Q: The target is a toxin from Zetaproteobacteria: MNSFKLTAEAKTSLTNIARYTEQTWGKKQRNAYLKQLDDCFHLLGKHPTQGKERPEINPSLRSFAVGKHVVFYSEKPNMVIIVNILHQRMDFETKLSIIK

The starting binder is an antibody Fv: VH: QVQLQQSGPGLVKPSQTLSLTCGISGDSIGSTYAIWNWLRQSPSRGLEWLGRTFTGPVPFNDYAVSMKSRITINPDTSRNQFSLQLNSVTPEDTAVYYCARETYDEDEDALNDMDVWGRGTLVTVSS VL: QSVLTQPPSASGTPGQRVTISCSGSSSNIGGFYVNWYQQVPGKPPKLLIYYNNKRPSGVSDRFSGSKSGTSASLAISGLQSEDEADYYCEAGLGGPEELVFGGGTKLTVL

Here is the predicted structure of the unmutated complex.
């Protein structure tokens, strides 16, 4: 049973990542990279404490780095919420400042 | 202590290929926390990022859009170095070229930008 | 013309506080963290500020950075003659694989 869900913003980010990686490296590499991200979501669903706490952004927020991106998520009783997937150069506090 | 040693010719004729090498000491090109960059600096265009290479578990190369058609960055894990090739050069490619290490901060899960730089190599493109 | 706009020059007297601005857009500074580099003539750039406002080990606390909206600022307090250098801001650009630099600001210490 998959114990994660993506927010609307995370789904948009994932779509943009897929588009960019296909345009830059082609469909095969895009699929491999998306698989890597999906494996990460499943890992976090099974082991929600794997990521680093990010209290400077939000008390309930954790992060986990994958490839060029950082997956931000929060823990719920029987699942994790993938809050967003941000490129490692993005300003995380600005992108995530409205989360409560 | 990490150091970057640049080498390569300082004079290149128009239409030829500019080739530079950056040797790494005190770190490994295969590091999972480092990404290896090339940049250049000229009076007319200032500092320009050219591209980067990562040789970790899921390797990648990224290039500036303006350079994609002419640039190649090649890691060499056996020699702990990485190279820059820029094809079809013109006098506008005259610049000081730098290699630099971009590091990942495990505590912040983010990149610190270029924290270690080579000394620079002036490459003049002239007949 | 640089995508990130800095004043071409700035000046101050020893002991003063000087600020150097860096103006961008929502496609760069607005969405990406800002770094600052100091460059003494004849040497490579040196990372001065990263992540908008953090200092690497060995950088004096006289240097501070800030970011608001699509603009960033470097402040130098207690100005000293060795602060005379070029200063560059830098950020990511729209597509996340690119970096852009400001045109640089030449700081003169009078």
């Amino acid at each position: 049973m998959n114990s994660f869900k993506l927010t609307a913003e995370a789904k948009t980010s994932l779509t943009n990542i897929a588009r960019y990686t296909e345009q830059t490296w082609g469909k095969k590499q895009r699929n491999a990279y998306l698989k890597q991200l999906d494996d990460c979501f499943h890992l976090l669903g099974k082991h929600p404490t794997q990521g680093k706490e990010r209290p400077e952004i939000n008390p309930s927020l954790r992060s986990f780095a994958v490839g060029k991106h950082v997956v931000f998520y929060s823990e719920k009783p029987n699942m994790v919420i993938i809050v967003n997937i941000l490129h490692q150069r993005m300003d995380f506090e600005t992108k995530l400042s409205i989360i409560k | 202590q990490v150091q970057l040693q640049q080498s390569g010719p300082g004079l290149v004729k128009p239409s030829q290929t500019l080739s530079l090498t950056c040797g790494i000491s005190g770190d490994s090109i295969g590091s999972t926390y480092a990404i290896w960059n090339w940049l250049r600096q000229s009076p007319s265009r200032g500092l320009e990022w050219l591209g980067r290479t990562f040789t970790g578990p899921v390797p990648f190369n990224d290039y500036a859009v303006s350079m994609k058609s002419r640039i190649t960055i090649n890691p060499d894990t056996s020699r702990n170095q990485f190279s820059l090739q820029l094809n079809s050069v013109t006098p506008e490619d005259t610049a000081v070229y730098y290699c630099a290490r971009e590091t990942y901060d495990e505590d912040e899960d983010a990149l610190n930008d270029m924290d270690v730089w080579g000394r620079g190599t002036l490459v003049t493109v002239s007949s | 013309q640089s995508v990130l706009t800095q004043p071409p020059s700035a000046s101050g007297t020893p002991g003063q506080r000087v600020t150097i601005s860096c103006s961008g857009s929502s496609s760069n500074i607005g969405g990406f963290y800002v770094n600052w580099y100091q460059q003494v003539p004849g040497k490579p750039p040196k990372l001065l500020i990263y992540y908008n406002n953090k200092r690497p080990s060995g950088v004096s606390d006289r240097f501070s950075g800030s970011k608001s909206g699509t603009s960033a600022s470097l402040a130098i307090s207690g100005l000293q003659s060795e602060d005379e250098a070029d200063y560059y801001c830098e950020a990511g650009l729209g597509g996340p694989e690119e970096l852009v630099f400001g045109g640089g600001t030449k700081l003169t210490v009078l």

Where do they meet?

A: Binder residues carry HC or LC, for heavy or light chain, and are numbered sequentially along each chain; unprefixed residues are the target's. The site centres on K68 and the stretch from H87 to D91. HC D62 and LC E97 form salt bridges with K68, HC E102 with R89, and LC K67 with D91, while CDR-L1 hydrogen-bonds to the target's backbone. All structures and effects on binding here are computed, not measured.

Q: Will the target be bound less tightly after HC R52K?

A: No, about equally tightly, by prediction. This CDR-H2 arginine sits near two like charges, K68 and R89. Lysine is still positive and still close to R89.

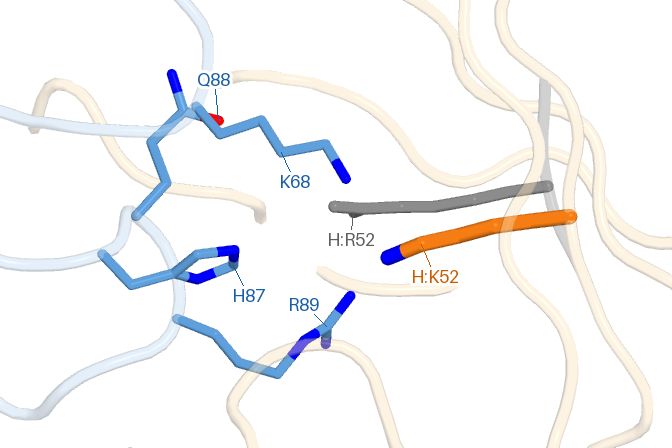
HC R52K is shown with the old side chain gray, the new one orange, and target K68, H87, Q88 and R89 blue. The close-ups each come from a single predicted structure, whose polar contacts are dashed; the description keeps to bonds found in a majority of the models.

Q: How would HC R52H + LC F32D change the interaction?

A: It likely wouldn't change it. Histidine only grazes K68 and R89, while aspartate gives up the CDR-L1 phenylalanine's packing against R89 and M90. Contacts with W25 and F92 appear elsewhere, so gains and losses may cancel.

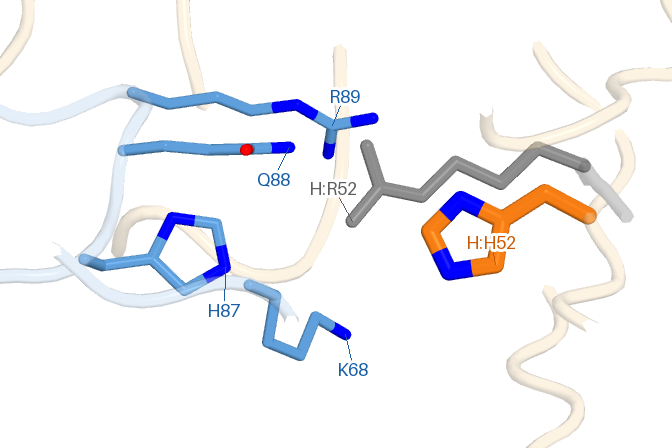
HC R52H is shown with target K68, H87, Q88 and R89.

Q: Is LC E97R likely to hurt the interaction?

A: Yes, it likely hurts it, and the edit is dropped. This CDR-L3 position still rests against Y20 but loses its salt bridge to K68 and hydrogen bond to H87. Arginine plausibly suffers by bringing positive charge to an already positive patch.

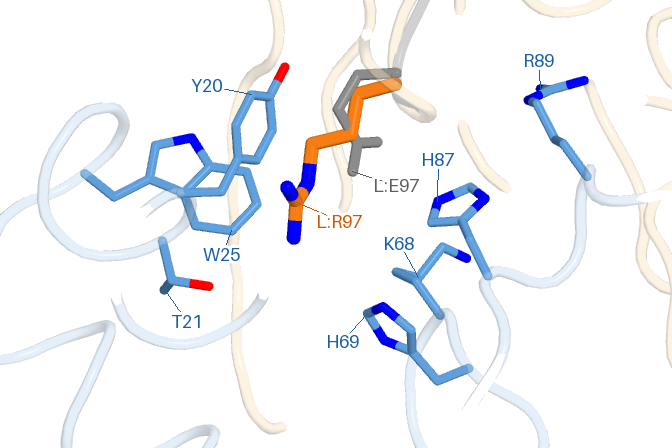
LC E97R is shown with target Y20, K68, H87 and R89.

Q: How does LC P96I affect the thermodynamic favourability of binding?

A: It is predicted to be essentially unaffected. The CDR-L3 proline leans on H87, whereas isoleucine finds no lasting contact, suggesting that this packing is dispensable.

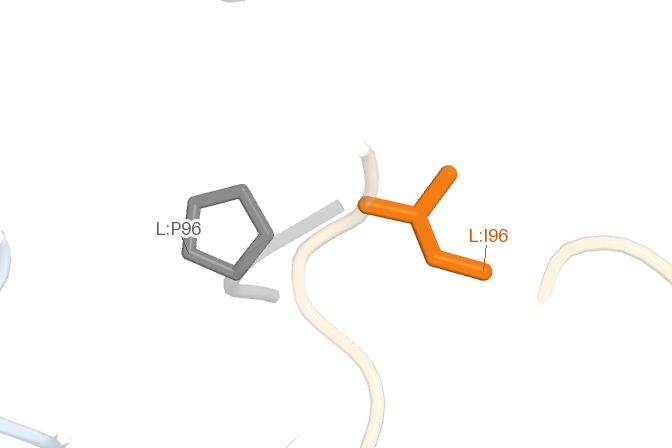
LC P96I is shown with the old binder laid onto the new pose and no target residue near enough to draw.

Q: What happens to binding in the HC F60Q variant?

A: It likely stays put. The CDR-H2 phenylalanine lies against K68. Glutamine keeps that contact, hydrogen-bonds to K68 and reaches W25, yet neither these additions nor those elsewhere bring a clear benefit.

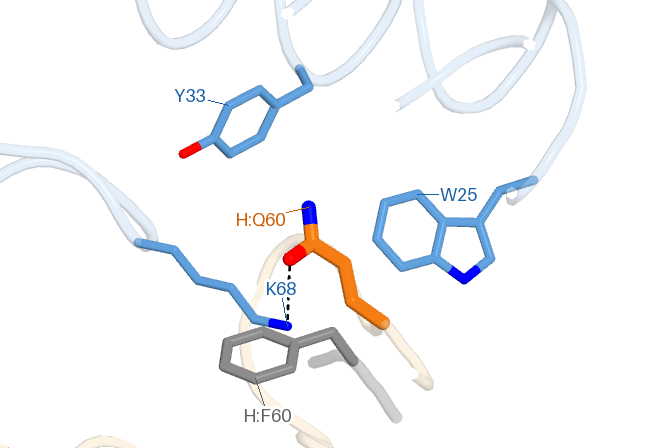
HC F60Q is shown with target W25, Y33 and K68.

Q: Will LC G31A loosen the hold on the target?

A: No, the modelled hold is about the same. This CDR-L1 residue bonds to D91 backbone to backbone, which alanine also manages. Nearby LC Y33 stops packing against R89, at no evident cost.

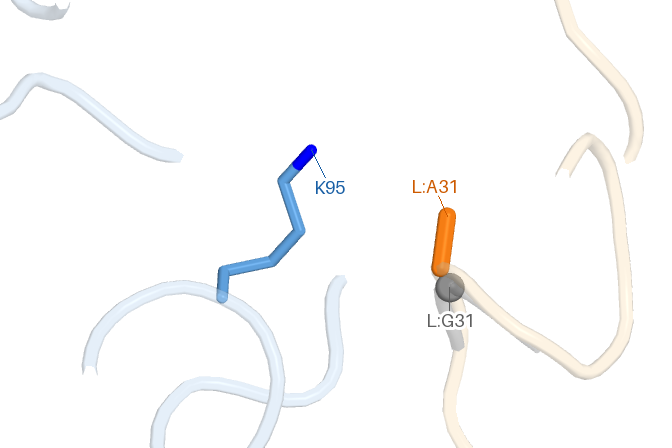
LC G31A is shown with target K95.

Q: How would LC E97Y change the interaction?

A: It would probably leave it as it is. Tyrosine trades the K68 salt bridge and H87 hydrogen bond for packing against H87 and M90, while retaining Y20. The position apparently needs no acid, which points to arginine's charge as the earlier problem.

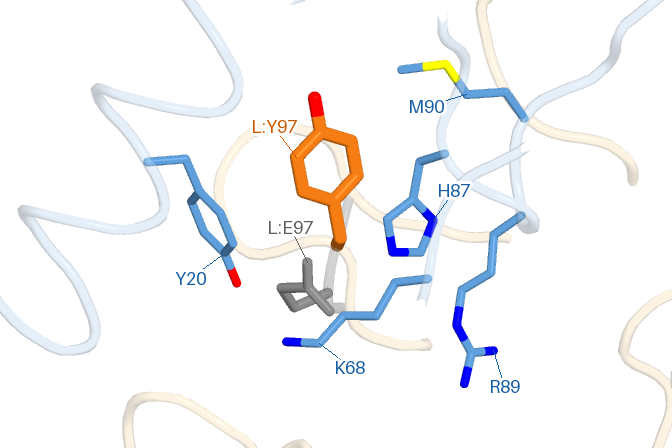
LC E97Y is shown with target Y20, K68, H87, R89 and M90.

Q: Is HC N61Q + LC F32Y likely to hurt?

A: No, the interaction probably stays the same. Either amide at HC position 61, in CDR-H2, merely brushes W25, and tyrosine covers R89 and M90 as phenylalanine does. LC E97 loses its salt bridge to K68, again without a net penalty.

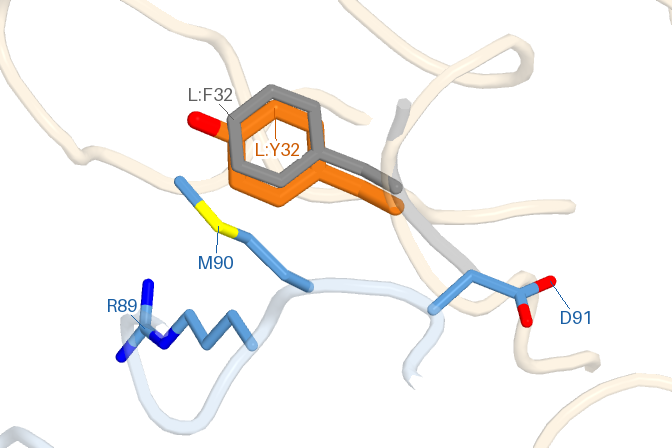
LC F32Y, from the paired edits, is shown with target R89, M90 and D91.

Q: How favourable is binding with LC F32Y alone?

A: About as favourable as before, by prediction. Both rings lie against R89 and M90, and the hydroxyl adds no new contact. The starting Fv remains the best design so far.

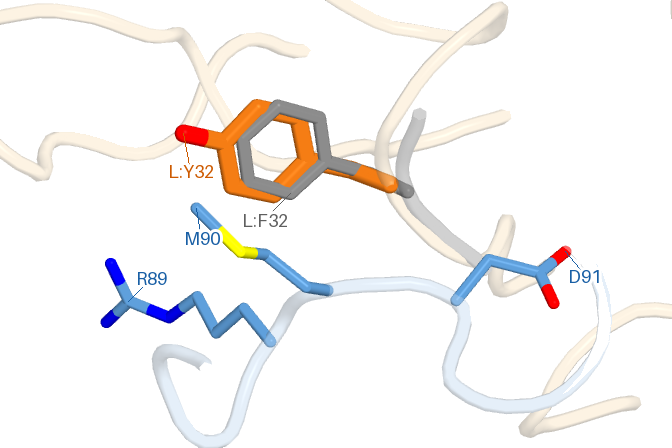
LC F32Y is shown with target R89, M90 and D91.

Q: What happens to binding in the HC D109P variant?

A: It likely goes up, making this the best design so far. The CDR-H3 aspartate touches K52 and hydrogen-bonds to S63, whereas proline only skims K52, R54, A65 and V70. Elsewhere, HC F60 gains packing against W25, and LC Y51 bonds to the backbone of F92. Proline may restrain the loop in a useful shape, but that is an inference; both new contacts also appear in a neutral variant.

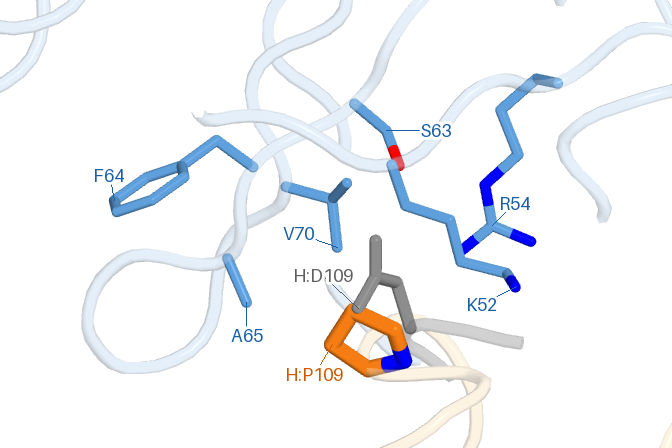
HC D109P is shown with target K52, R54, S63, A65 and V70.

Q: Will the target be bound less tightly after adding HC I35Q?

A: No, more tightly, according to the prediction, so this edit is carried forward too. The CDR-H1 isoleucine has only marginal contact with Q88, as does glutamine with K68 and Q88. An amide may suit these polar neighbours better, but the contacts do not explain the gain.

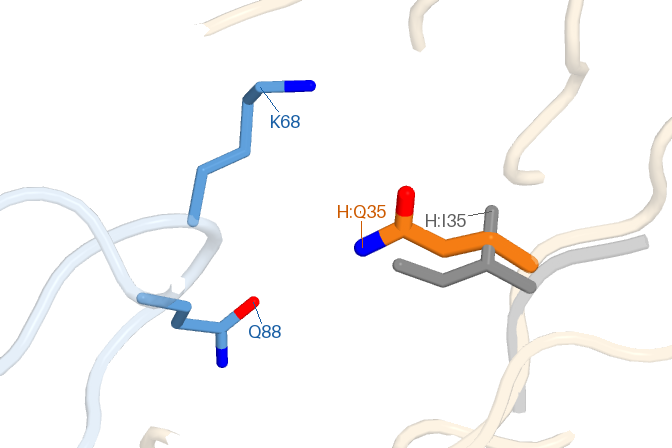
HC I35Q is shown with target K68 and Q88.

Q: How would LC F32Y + LC P96G change that design's interaction?

A: It is expected to strengthen it, and both edits join the best design so far. Tyrosine preserves the packing against R89 and M90, while glycine largely lets go of H87. HC D62 gains a hydrogen bond to Y20 as LC E97 loses one, LC Y51 bonds to E93, and HC R52 is no longer close to the like charge of R89.

A more flexible CDR-L3 may let the interface resettle. However, LC P96G never appears alone, and LC F32Y is neutral on an earlier background, so the credit stays with the pair.

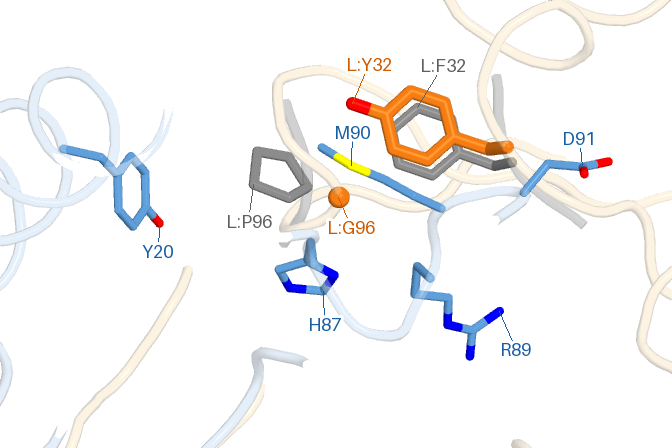
LC F32Y + LC P96G is shown with target Y20, H87, R89, M90 and D91.

Q: Is HC F60W likely to harm the interaction?

A: No, it probably stays the same. The larger ring keeps W25 and K68 and extends to Y33 of the target, while the bond from LC Y51 to E93 disappears. The extra surface brings no apparent net gain.

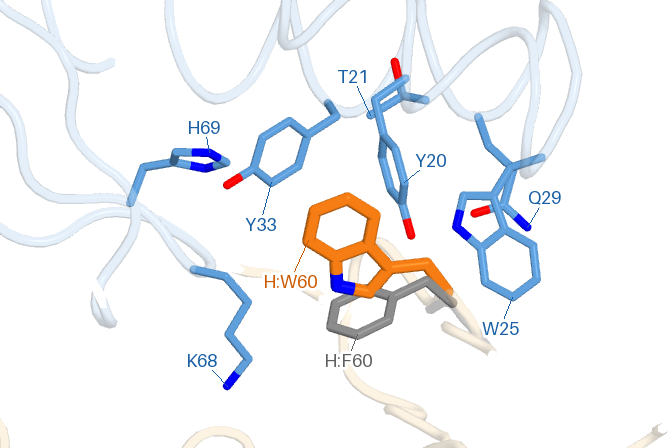
HC F60W is shown with target W25, Y33 and K68.

Q: How is the favourability of binding affected by HC F60Y + HC Y104W?

A: It is computed to be about unchanged. Tyrosine sits against W25 and K68 like phenylalanine. In CDR-H3, the old tyrosine scarcely reaches Q88, and tryptophan only grazes G67 and Q88, so its bulk seems to go unused.

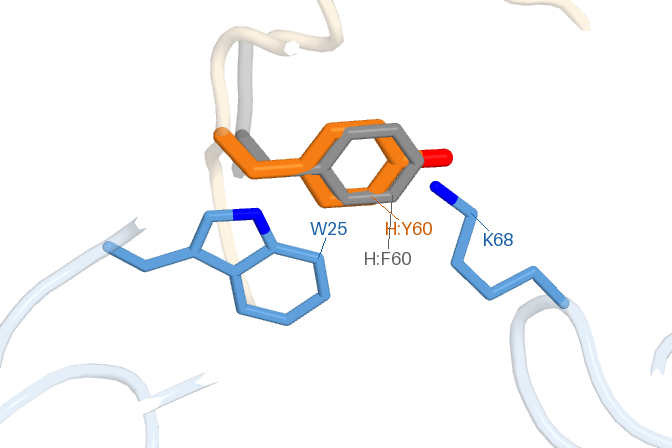
HC F60Y is shown with target W25 and K68.

Q: What happens to binding with LC Y51D + LC G95I?

A: It likely holds steady. Aspartate in CDR-L2 forfeits the tyrosine's hydrogen bonds to F92 and E93. In CDR-L3, isoleucine settles against Y20, where glycine only brushes H87 and M90. LC E90 also loses a salt bridge to R89. The new packing may offset these losses, though neither edit is isolated.

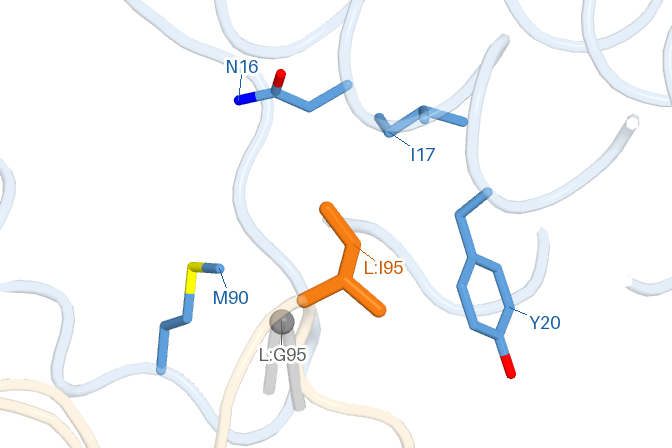
LC G95I is shown with target N16, I17, Y20 and M90.

Q: Will the target be held less tightly after HC F60M?

A: No, about equally tightly in the model. Methionine keeps the ring's contacts with W25 and K68 and adds target Y33, while HC Q35 gains a hydrogen bond to K68. An aromatic ring appears unnecessary here.

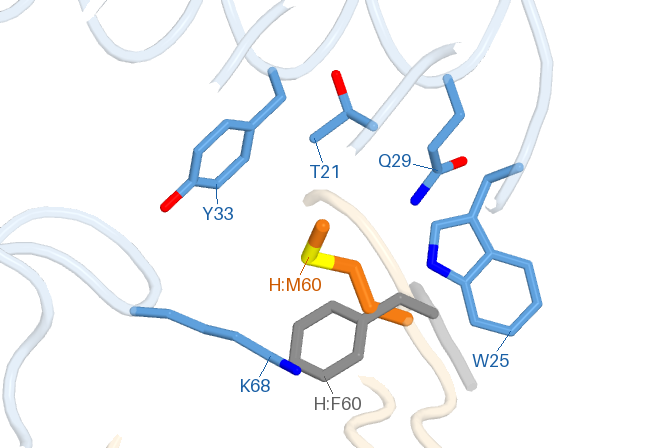
HC F60M is shown with target W25, Y33 and K68.

Q: Which design is best overall?

A: The one carrying HC I35Q + HC D109P + LC F32Y + LC P96G. It is predicted to be far better than the start, with a confidently modelled interface.

Its sequence is: VH: QVQLQQSGPGLVKPSQTLSLTCGISGDSIGSTYAQWNWLRQSPSRGLEWLGRTFTGPVPFNDYAVSMKSRITINPDTSRNQFSLQLNSVTPEDTAVYYCARETYDEDEPALNDMDVWGRGTLVTVSS VL: QSVLTQPPSASGTPGQRVTISCSGSSSNIGGYYVNWYQQVPGKPPKLLIYYNNKRPSGVSDRFSGSKSGTSASLAISGLQSEDEADYYCEAGLGGGEELVFGGGTKLTVL

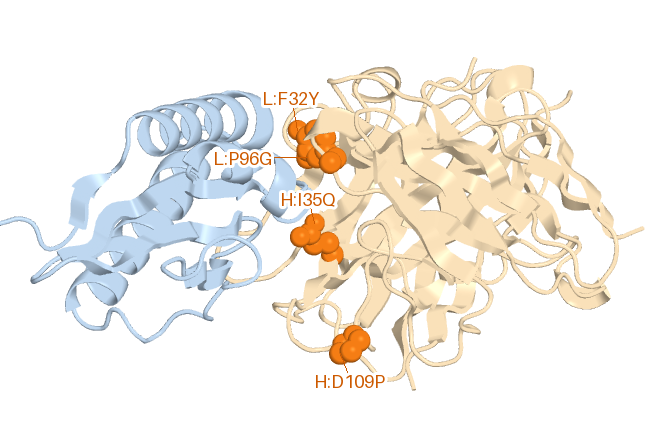
The final complex is shown with the target pale blue, the binder pale orange, and side chains that differ from the start as orange spheres.

Q: What does this target want from a binder?

A: The predictions favor a design with acids facing the target's positive residues: HC D62 and LC E97 at K68, and HC E102 and LC E90 at R89. LC K67 and LC N52 engage D91. The backbones of LC G31 and LC Y33 pair with D91 and R89, the ring of LC Y32 covers R89 and M90, LC L99 rests against R89, and LC Y51 bonds to F92 and E93. Many of these positions are never edited, so their importance is inferred from structure.

The predicted gains come from proline at HC 109, glutamine at HC 35, and tyrosine at LC 32 together with glycine at LC 96; apart from the tyrosine, these hardly touch the target. HC 60 accepts aromatics, methionine or glutamine against W25 and K68, with no reward for extra bulk. LC 97 takes glutamate or tyrosine, but arginine there, beside K68, is the choice to avoid.